# Editing an antibody against ribonuclease VapC

An arginine projects from a helix of the target, ribonuclease VapC, and meets loops from both chains of the starting antibody Fv.

Target: MILVDTSVWINHMRASLPALNAQLEARNVLCHEMVIGELACGNLAARDTALRDLIALPVAATVRPKDLLQLIEGRRLMGRGIRYVDANLLGSTLAREGTTLWTHDKRLQDIAIELGIAHLEGEGV

Starting design: VH: EVQLVESGGGLVQPGGSLRLSCAASGFTFSSYVMSWVRQAPGKGLEWVSVIYTSGKTYYADSVKGRFTISRHNSKNTLYLQMNSLRAEDTAVYYCARYSRNYLVWGQGTTVTVSS VL: DIVMTQSPSFLSASVGDRVTITCRASQGIGELFFAWYQQKPGKAPKLLIYAANKLKSGVPSRFSGSGSGTEFTLTISSLQPEDFATYYCQQSTGNFIATFGQGTKLEIK

Computed backbone of the complex, before any changes:
């Protein structure tokens, strides 16, 4: 399955992404409660419907703060321009076999590639 | 399918040198952290060394200064150069790839250090 | 330098028995970094449990993992003939540096 980060959702809401629609139709998309929270802090068009649809998706398990601190230290994620939510998405993806992380943030994507968990859309186009 | 095939093991005298190779296939080699793990006869698993995609390396204290891990990404090959070999280096040496936070293993190659 | 200590080091059991193997770490281990391997003679280790409690695909459901912090357990609910092997715990918390428990040899009684 594919865990979709905030950057991909924001771009989808601005201009519908055919690749994300295809994954949603295939029931291949995971959401994360921290991503829902970040989107909820923004200005959402059709807010009630958008939040309901996001909450209805399957949810990846969050990573407890102490385990996430170990990930940050053990994989040297500090000072790489990622946020706490990004680190939690990395941890949630690592905890689930067969799951990849989809992001449009270059810094987060580079880390996901290093960890072997990146979703690489458009490769080989 | 991921395949890791070790070679270069054999019998060597104490103080000698040996170079192990690991041929990798079925994945994008340059994108993965690689490791060597050894197992002495009748003993447990012992981590030896790791090499990052960036080329950064770490070594077990027991081999530091004597062993050098390296990679040749265009050849899909991992290496372990072993110098100043000792009897306690006698083991099966496994090539391993990190998959997330755990290892995918090769078949191993045997190194025997004996007079 | 995280030291992993397995208990027991040796276990004799019969087909059908429930067995439990414990791994203790010298300091706290995040669940994401903890794994159990099975090794049969002359073979490379094979992953059983990843992220402390998640079953690797293709591994029989009689295997399970639990624990957090400094203590982790591997349980085999009903021992089968093919389960007689050596079992290792592993952590990879710092810098992709793996450390292993000393192993638990499980033999037929």
């Amino acid at each position: 399955m594919i865990l979709v980060d905030t950057s991909v959702w924001i771009n989808h809401m601005r201009a519908s992404l055919p690749a994300l629609n295809a994954q949603l139709e295939a029931r291949n998309v995971l959401c994360h409660e921290m991503v829902i929270g970040e989107l909820a802090c923004g200005n959402l068009a059709a807010r009630d419907t958008a939040l309901r649809d996001l909450i209805a998706l399957p949810v990846a398990a969050t990573v407890r703060p102490k385990d996430l601190l170990q990930l940050i230290e053990g994989r040297r994620l500090m000072g790489r321009g990622i946020r706490y939510v990004d680190a939690n998405l990395l941890g949630s993806t690592l905890a689930r076999e067969g799951t990849t992380l989809w992001t449009h943030d270059k810094r987060l994507q580079d880390i996901a590639i290093e960890l072997g968990i990146a979703h690489l859309e458009g490769e080989g186009v | 399918e991921v395949q890791l095939v070790e070679s270069g093991g054999g019998l060597v005298q104490p103080g000698g040198s040996l170079r192990l190779s690991c041929a990798a296939s079925g994945f994008t080699f340059s994108s993965y952290v690689m490791s060597w793990v050894r197992q002495a006869p009748g003993k447990g698993l012992e981590w030896v060394s790791v090499i990052y995609t960036s080329g950064k390396t770490y070594y077990a204290d027991s081999v530091k200064g004597r062993f050098t891990i390296s990679r040749h990404n265009s050849k899909n090959t991992l290496y372990l150069q072993m110098n100043s070999l000792r009897a306690e280096d006698t083991a099966v040496y496994y090539c391993a790839r990190y998959s997330r936070n755990y290892l995918v293993w090769g078949q191993g190659t045997t190194v025997t250090v004996s007079s | 330098d995280i030291v992993m200590t397995q208990s027991p080091s040796f276990l004799s059991a019969s087909v059908g028995d429930r067995v439990t193997i414990t791994c203790r770490a010298s300091q706290g281990i995040g669940e994401l970094f903890f794994a159990w391997y099975q090794q049969k003679p002359g073979k490379a280790p094979k992953l059983l449990i990843y992220a402390a409690n998640k079953l690797k695909s293709g591994v029989p459901s009689r295997f399970s993992g639990s624990g957090s912090g400094t203590e982790f357990t591997l349980t085999i609910s009903s021992l089968q003939p093919e389960d007689f092997a050596t079992y290792y715990c592993q952590q990879s918390t710092g810098n992709f540096i793996a450390t292993f428990g000393q192993g638990t040899k499980l033999e037929i009684k």

Numbering is sequential along each chain; antibody residues carry VH or VL, and unprefixed residues belong to VapC. All structures and effects on binding here are computed predictions, not measurements.

## VL F33S

Q: VL F33 rests against Q70, L71 and that arginine, R75. What happens with serine in its place?

A: The edit is predicted to impair binding greatly, and no reliable pose emerges. Serine probably cannot cover the helix surface as the ring does.

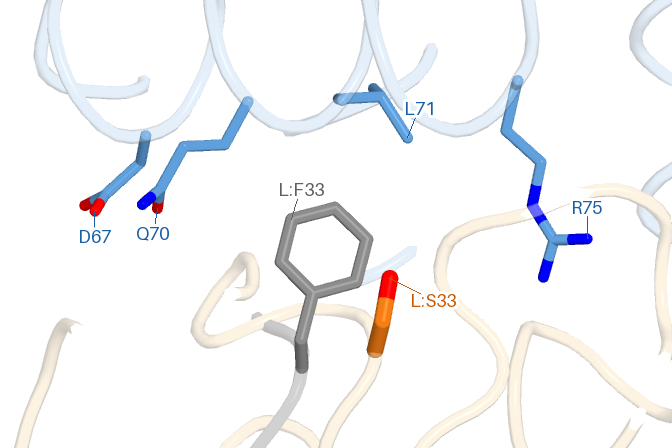
VL F33S near Q70, L71 and R75, with the old side chain gray, the new one orange and target residues blue. These views use one predicted model apiece and draw its polar contacts as dashes; the text follows the consensus of the predictions, so the two can differ.

## VL G30Y + VL F33K + VL S57M

Q: VL G30 hydrogen-bonds through its backbone to Q70, VL F33 covers the helix, and VL S57 bonds to E97. How do tyrosine, lysine and methionine fare?

A: This mutant is expected to be a far weaker binder, and its placement is uncertain. Lysine may repel R75, but the three effects cannot be separated.

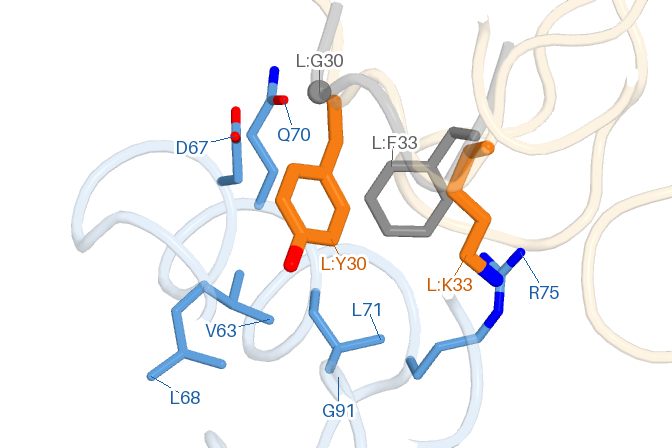
VL G30Y + VL F33K, overlaid on the earlier pose, near D67, Q70 and R75.

## VH R100H + VL A98L

Q: VH R100 bonds to the backbone of T93 and T99 and lies against L94 and I117; VL A98 has no steady contact. What do histidine and leucine do?

A: They are predicted to improve binding, and both are carried forward. VH H100 keeps the arginine's contacts, adding a bond to the R96 backbone and packing against E97. Its compact polar ring may suit this loop, though VL L98, still without steady contact, could contribute indirectly.

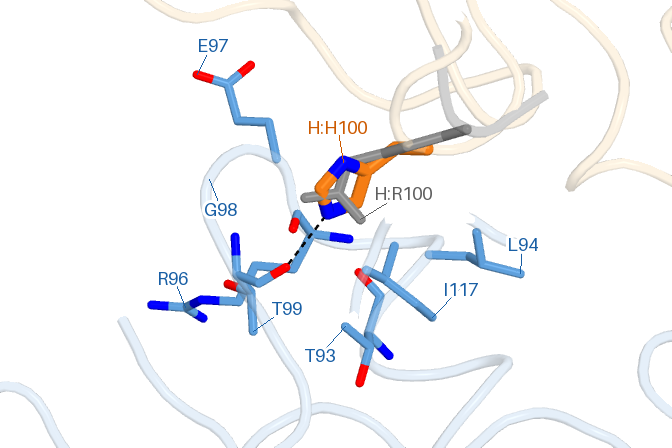
VH R100H near T93, R96, E97 and T99.

## VH Y102R

Q: VH Y102 only grazes the acidic E97. How does arginine compare?

A: It is expected to reduce affinity. Arginine brushes L94 and E97 without forming a salt bridge, so its charge may go uncompensated.

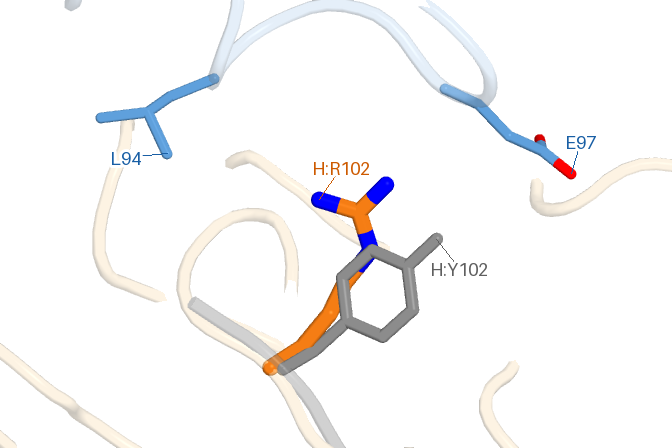
VH Y102R beside L94 and E97.

## VH N101D + VL Y50D + VL S92R

Q: VH N101 and VL S92 hydrogen-bond to R75, while VL Y50 lies along A95 to E97 and bonds to the E97 backbone. What if all three become charged?

A: The combination is computed to be highly unfavorable, with no dependable pose. Aspartate near E97 and arginine near R75 could each cause repulsion.

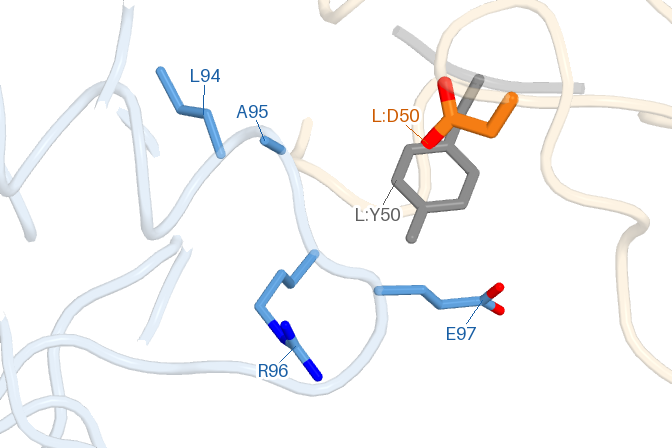
VL Y50D near A95, R96 and E97.

## VH V33L + VL T93S + VL G94S

Q: VH V33 skims E114, VL T93 skims G74 and R75, and VL G94 shares a backbone hydrogen bond with G74. What follows from a leucine and two serines?

A: Together they are expected to enhance affinity, making this the best design so far. All three new residues touch VapC only lightly, so the contacts do not explain the gain.

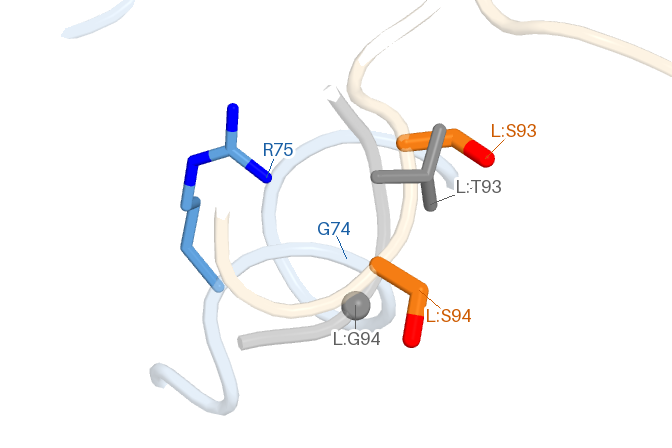
VL T93S + VL G94S beside G74 and R75.

## VL G30R

Q: VL G30 now makes only glancing contact with Q70. What does arginine change?

A: Predicted affinity falls sharply. Arginine forms a salt bridge with D67 and contacts Q70, but also approaches the positive R64. That repulsion, or the loss of glycine's flexibility, may outweigh the new contacts.

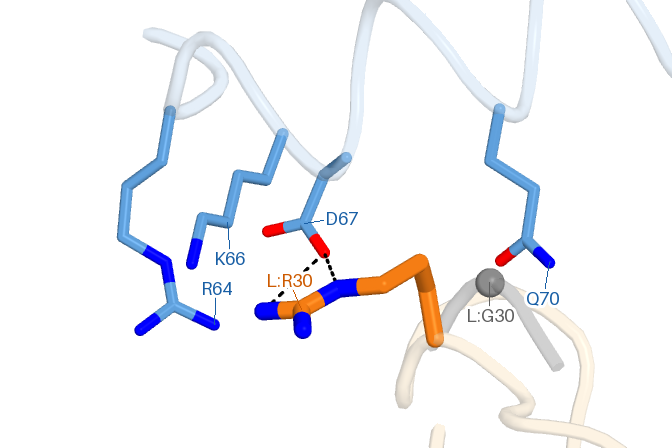
VL G30R near R64, D67 and Q70.

## VH H100L + VL F33L

Q: VH H100 bonds to the backbone of T93, R96 and T99, and VL F33 covers Q70, L71 and R75. How does leucine fare at both?

A: A much weaker binder is expected, and no pose can be trusted. Leucine's side chain cannot make histidine's hydrogen bonds, which may be part of the cost.

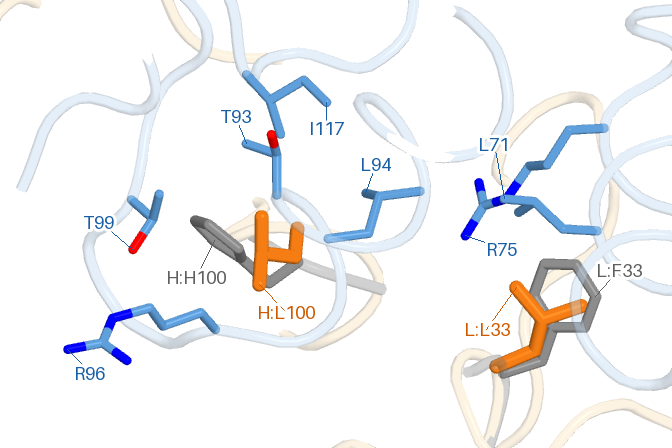
VH H100L + VL F33L near L71, R75, T93 and T99.

## VL F33L

Q: What if only VL F33, lying against Q70, L71 and R75, becomes leucine?

A: This is predicted to impair binding, though less than the double edit. Leucine meets G74 and R75 but gives up Q70 and L71, suggesting that a broad ring spans this patch better.

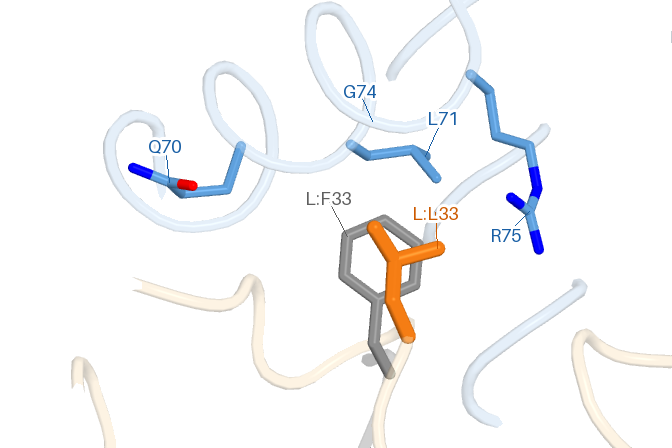
VL F33L near Q70, L71, G74 and R75.

## VL F33V + VL F96D

Q: VL F33 and VL F96 both press against R75, and the latter also touches L115. What about valine and aspartate?

A: The pair is computed to be strongly unfavorable. Neither new residue holds a steady contact, so losing the packing of both rings is a plausible cause.

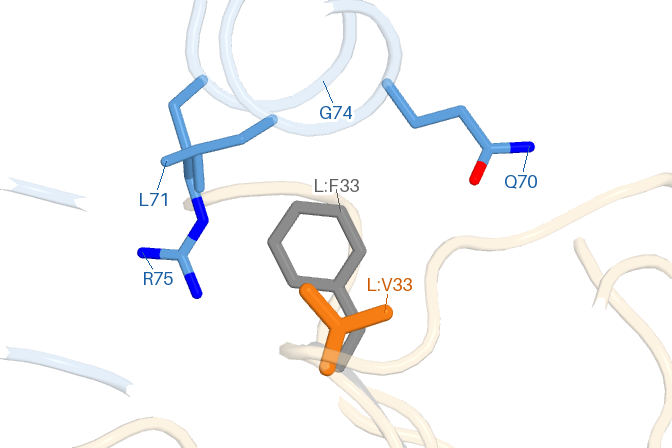
VL F33V near Q70, L71 and R75.

## VH H100Y

Q: VH H100 lies against L94 and I117 while bonding to the backbone of T93, R96 and T99. How does tyrosine, another polar ring, compare?

A: It is expected to reduce affinity greatly. Tyrosine keeps much of the packing and bonds to the G98 and T99 backbone, but loses the bonds to T93 and R96. It may be too long to fit the loop the same way.

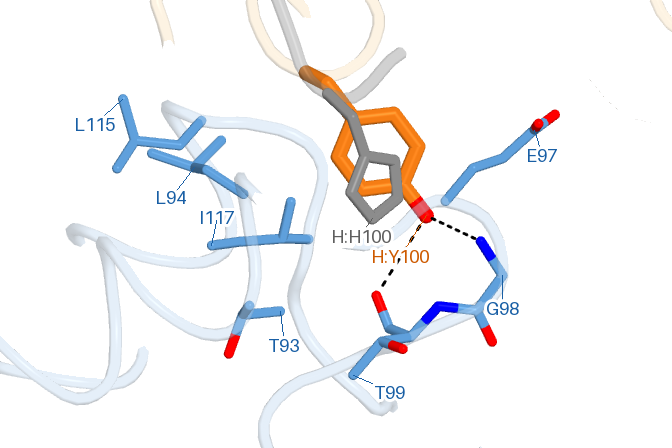
VH H100Y near T93, L94, G98 and T99.

## VH T28N

Q: VH T28 hydrogen-bonds to E123. What does asparagine do?

A: Predicted binding is essentially unchanged, and the edit is not kept. Asparagine merely brushes E123, suggesting that this bond near the target's C-terminus contributes little.

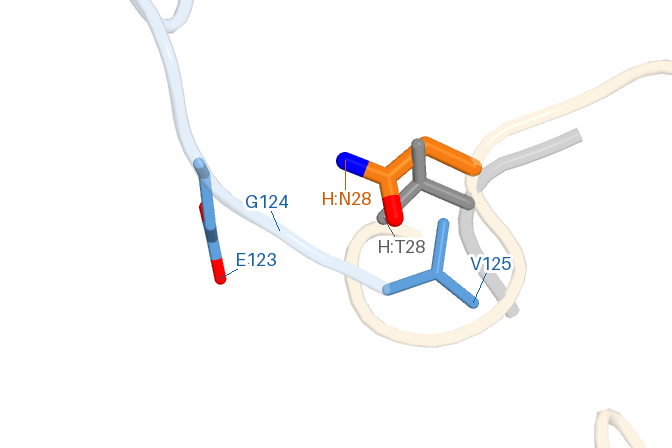
VH T28N beside E123, G124 and V125.

## VL I97P

Q: VL I97, in CDR-L3, has no steady target contact. What happens with proline?

A: The edit is predicted to improve binding and is kept. Proline makes no steady contact either, but VL S93 and VL N95 gain hydrogen bonds to R75, while VL F96 stops packing there and VL N95 loses its bond to G74. Proline may restrain the loop in a shape that suits R75.

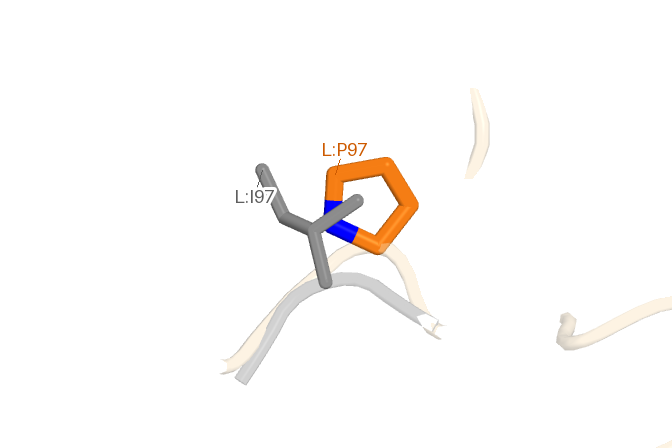
VL I97P, with no target residue close enough to draw.

## VL E31D

Q: VL E31 forms a salt bridge with R64 while sitting near the negative D67. How does the shorter aspartate fare?

A: The edit is computed to be about neutral, so glutamate stays. Aspartate keeps both charged neighbors, suggesting that the exact length matters little.

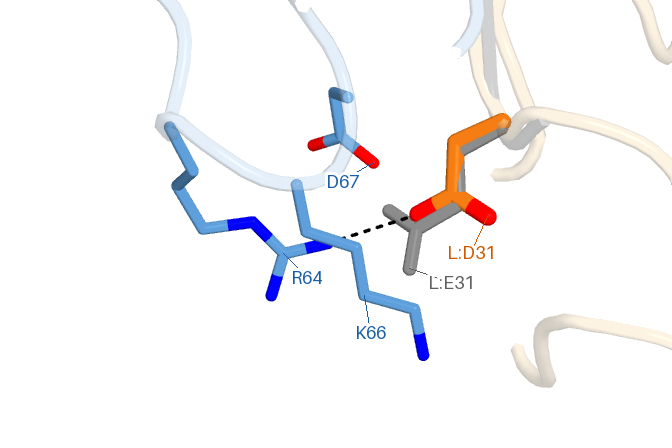
VL E31D near R64, K66 and D67.

## VH V33L + VH R100H + VL T93S + VL G94S + VL I97P + VL A98L

These edits make the best design overall, which is expected to be a far stronger binder than the start.

Final design: VH: EVQLVESGGGLVQPGGSLRLSCAASGFTFSSYLMSWVRQAPGKGLEWVSVIYTSGKTYYADSVKGRFTISRHNSKNTLYLQMNSLRAEDTAVYYCARYSHNYLVWGQGTTVTVSS VL: DIVMTQSPSFLSASVGDRVTITCRASQGIGELFFAWYQQKPGKAPKLLIYAANKLKSGVPSRFSGSGSGTEFTLTISSLQPEDFATYYCQQSSSNFPLTFGQGTKLEIK

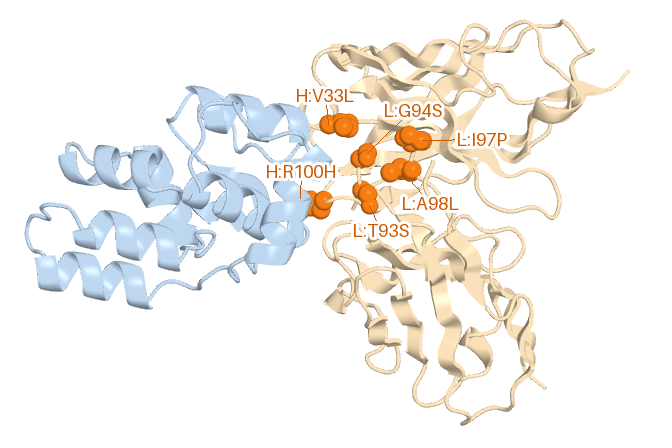
The final complex, with VapC pale blue, the antibody pale orange and the changed side chains as orange spheres.

The predictions favor phenylalanine at VL 33 across Q70, L71 and R75, and histidine at VH 100 bonding to the backbone of T93, R96 and T99. They favor neutral hydrogen-bonding partners around R75, namely VH N101, VL S92, VL S93 and VL N95, with proline nearby at VL 97. In the favored design, nonpolar VL L32 meets L71 and A95, VL Y50, VL K56 and VL S57 hold E97, and either acid at VL 31 pairs with R64.

The predictions disfavor trading the VL 33 ring for a smaller side chain, leucine or tyrosine at VH 100, and arginine at VL 30 or VH 102. New charges around R75 and E97 also look risky, although most appear only in combined edits.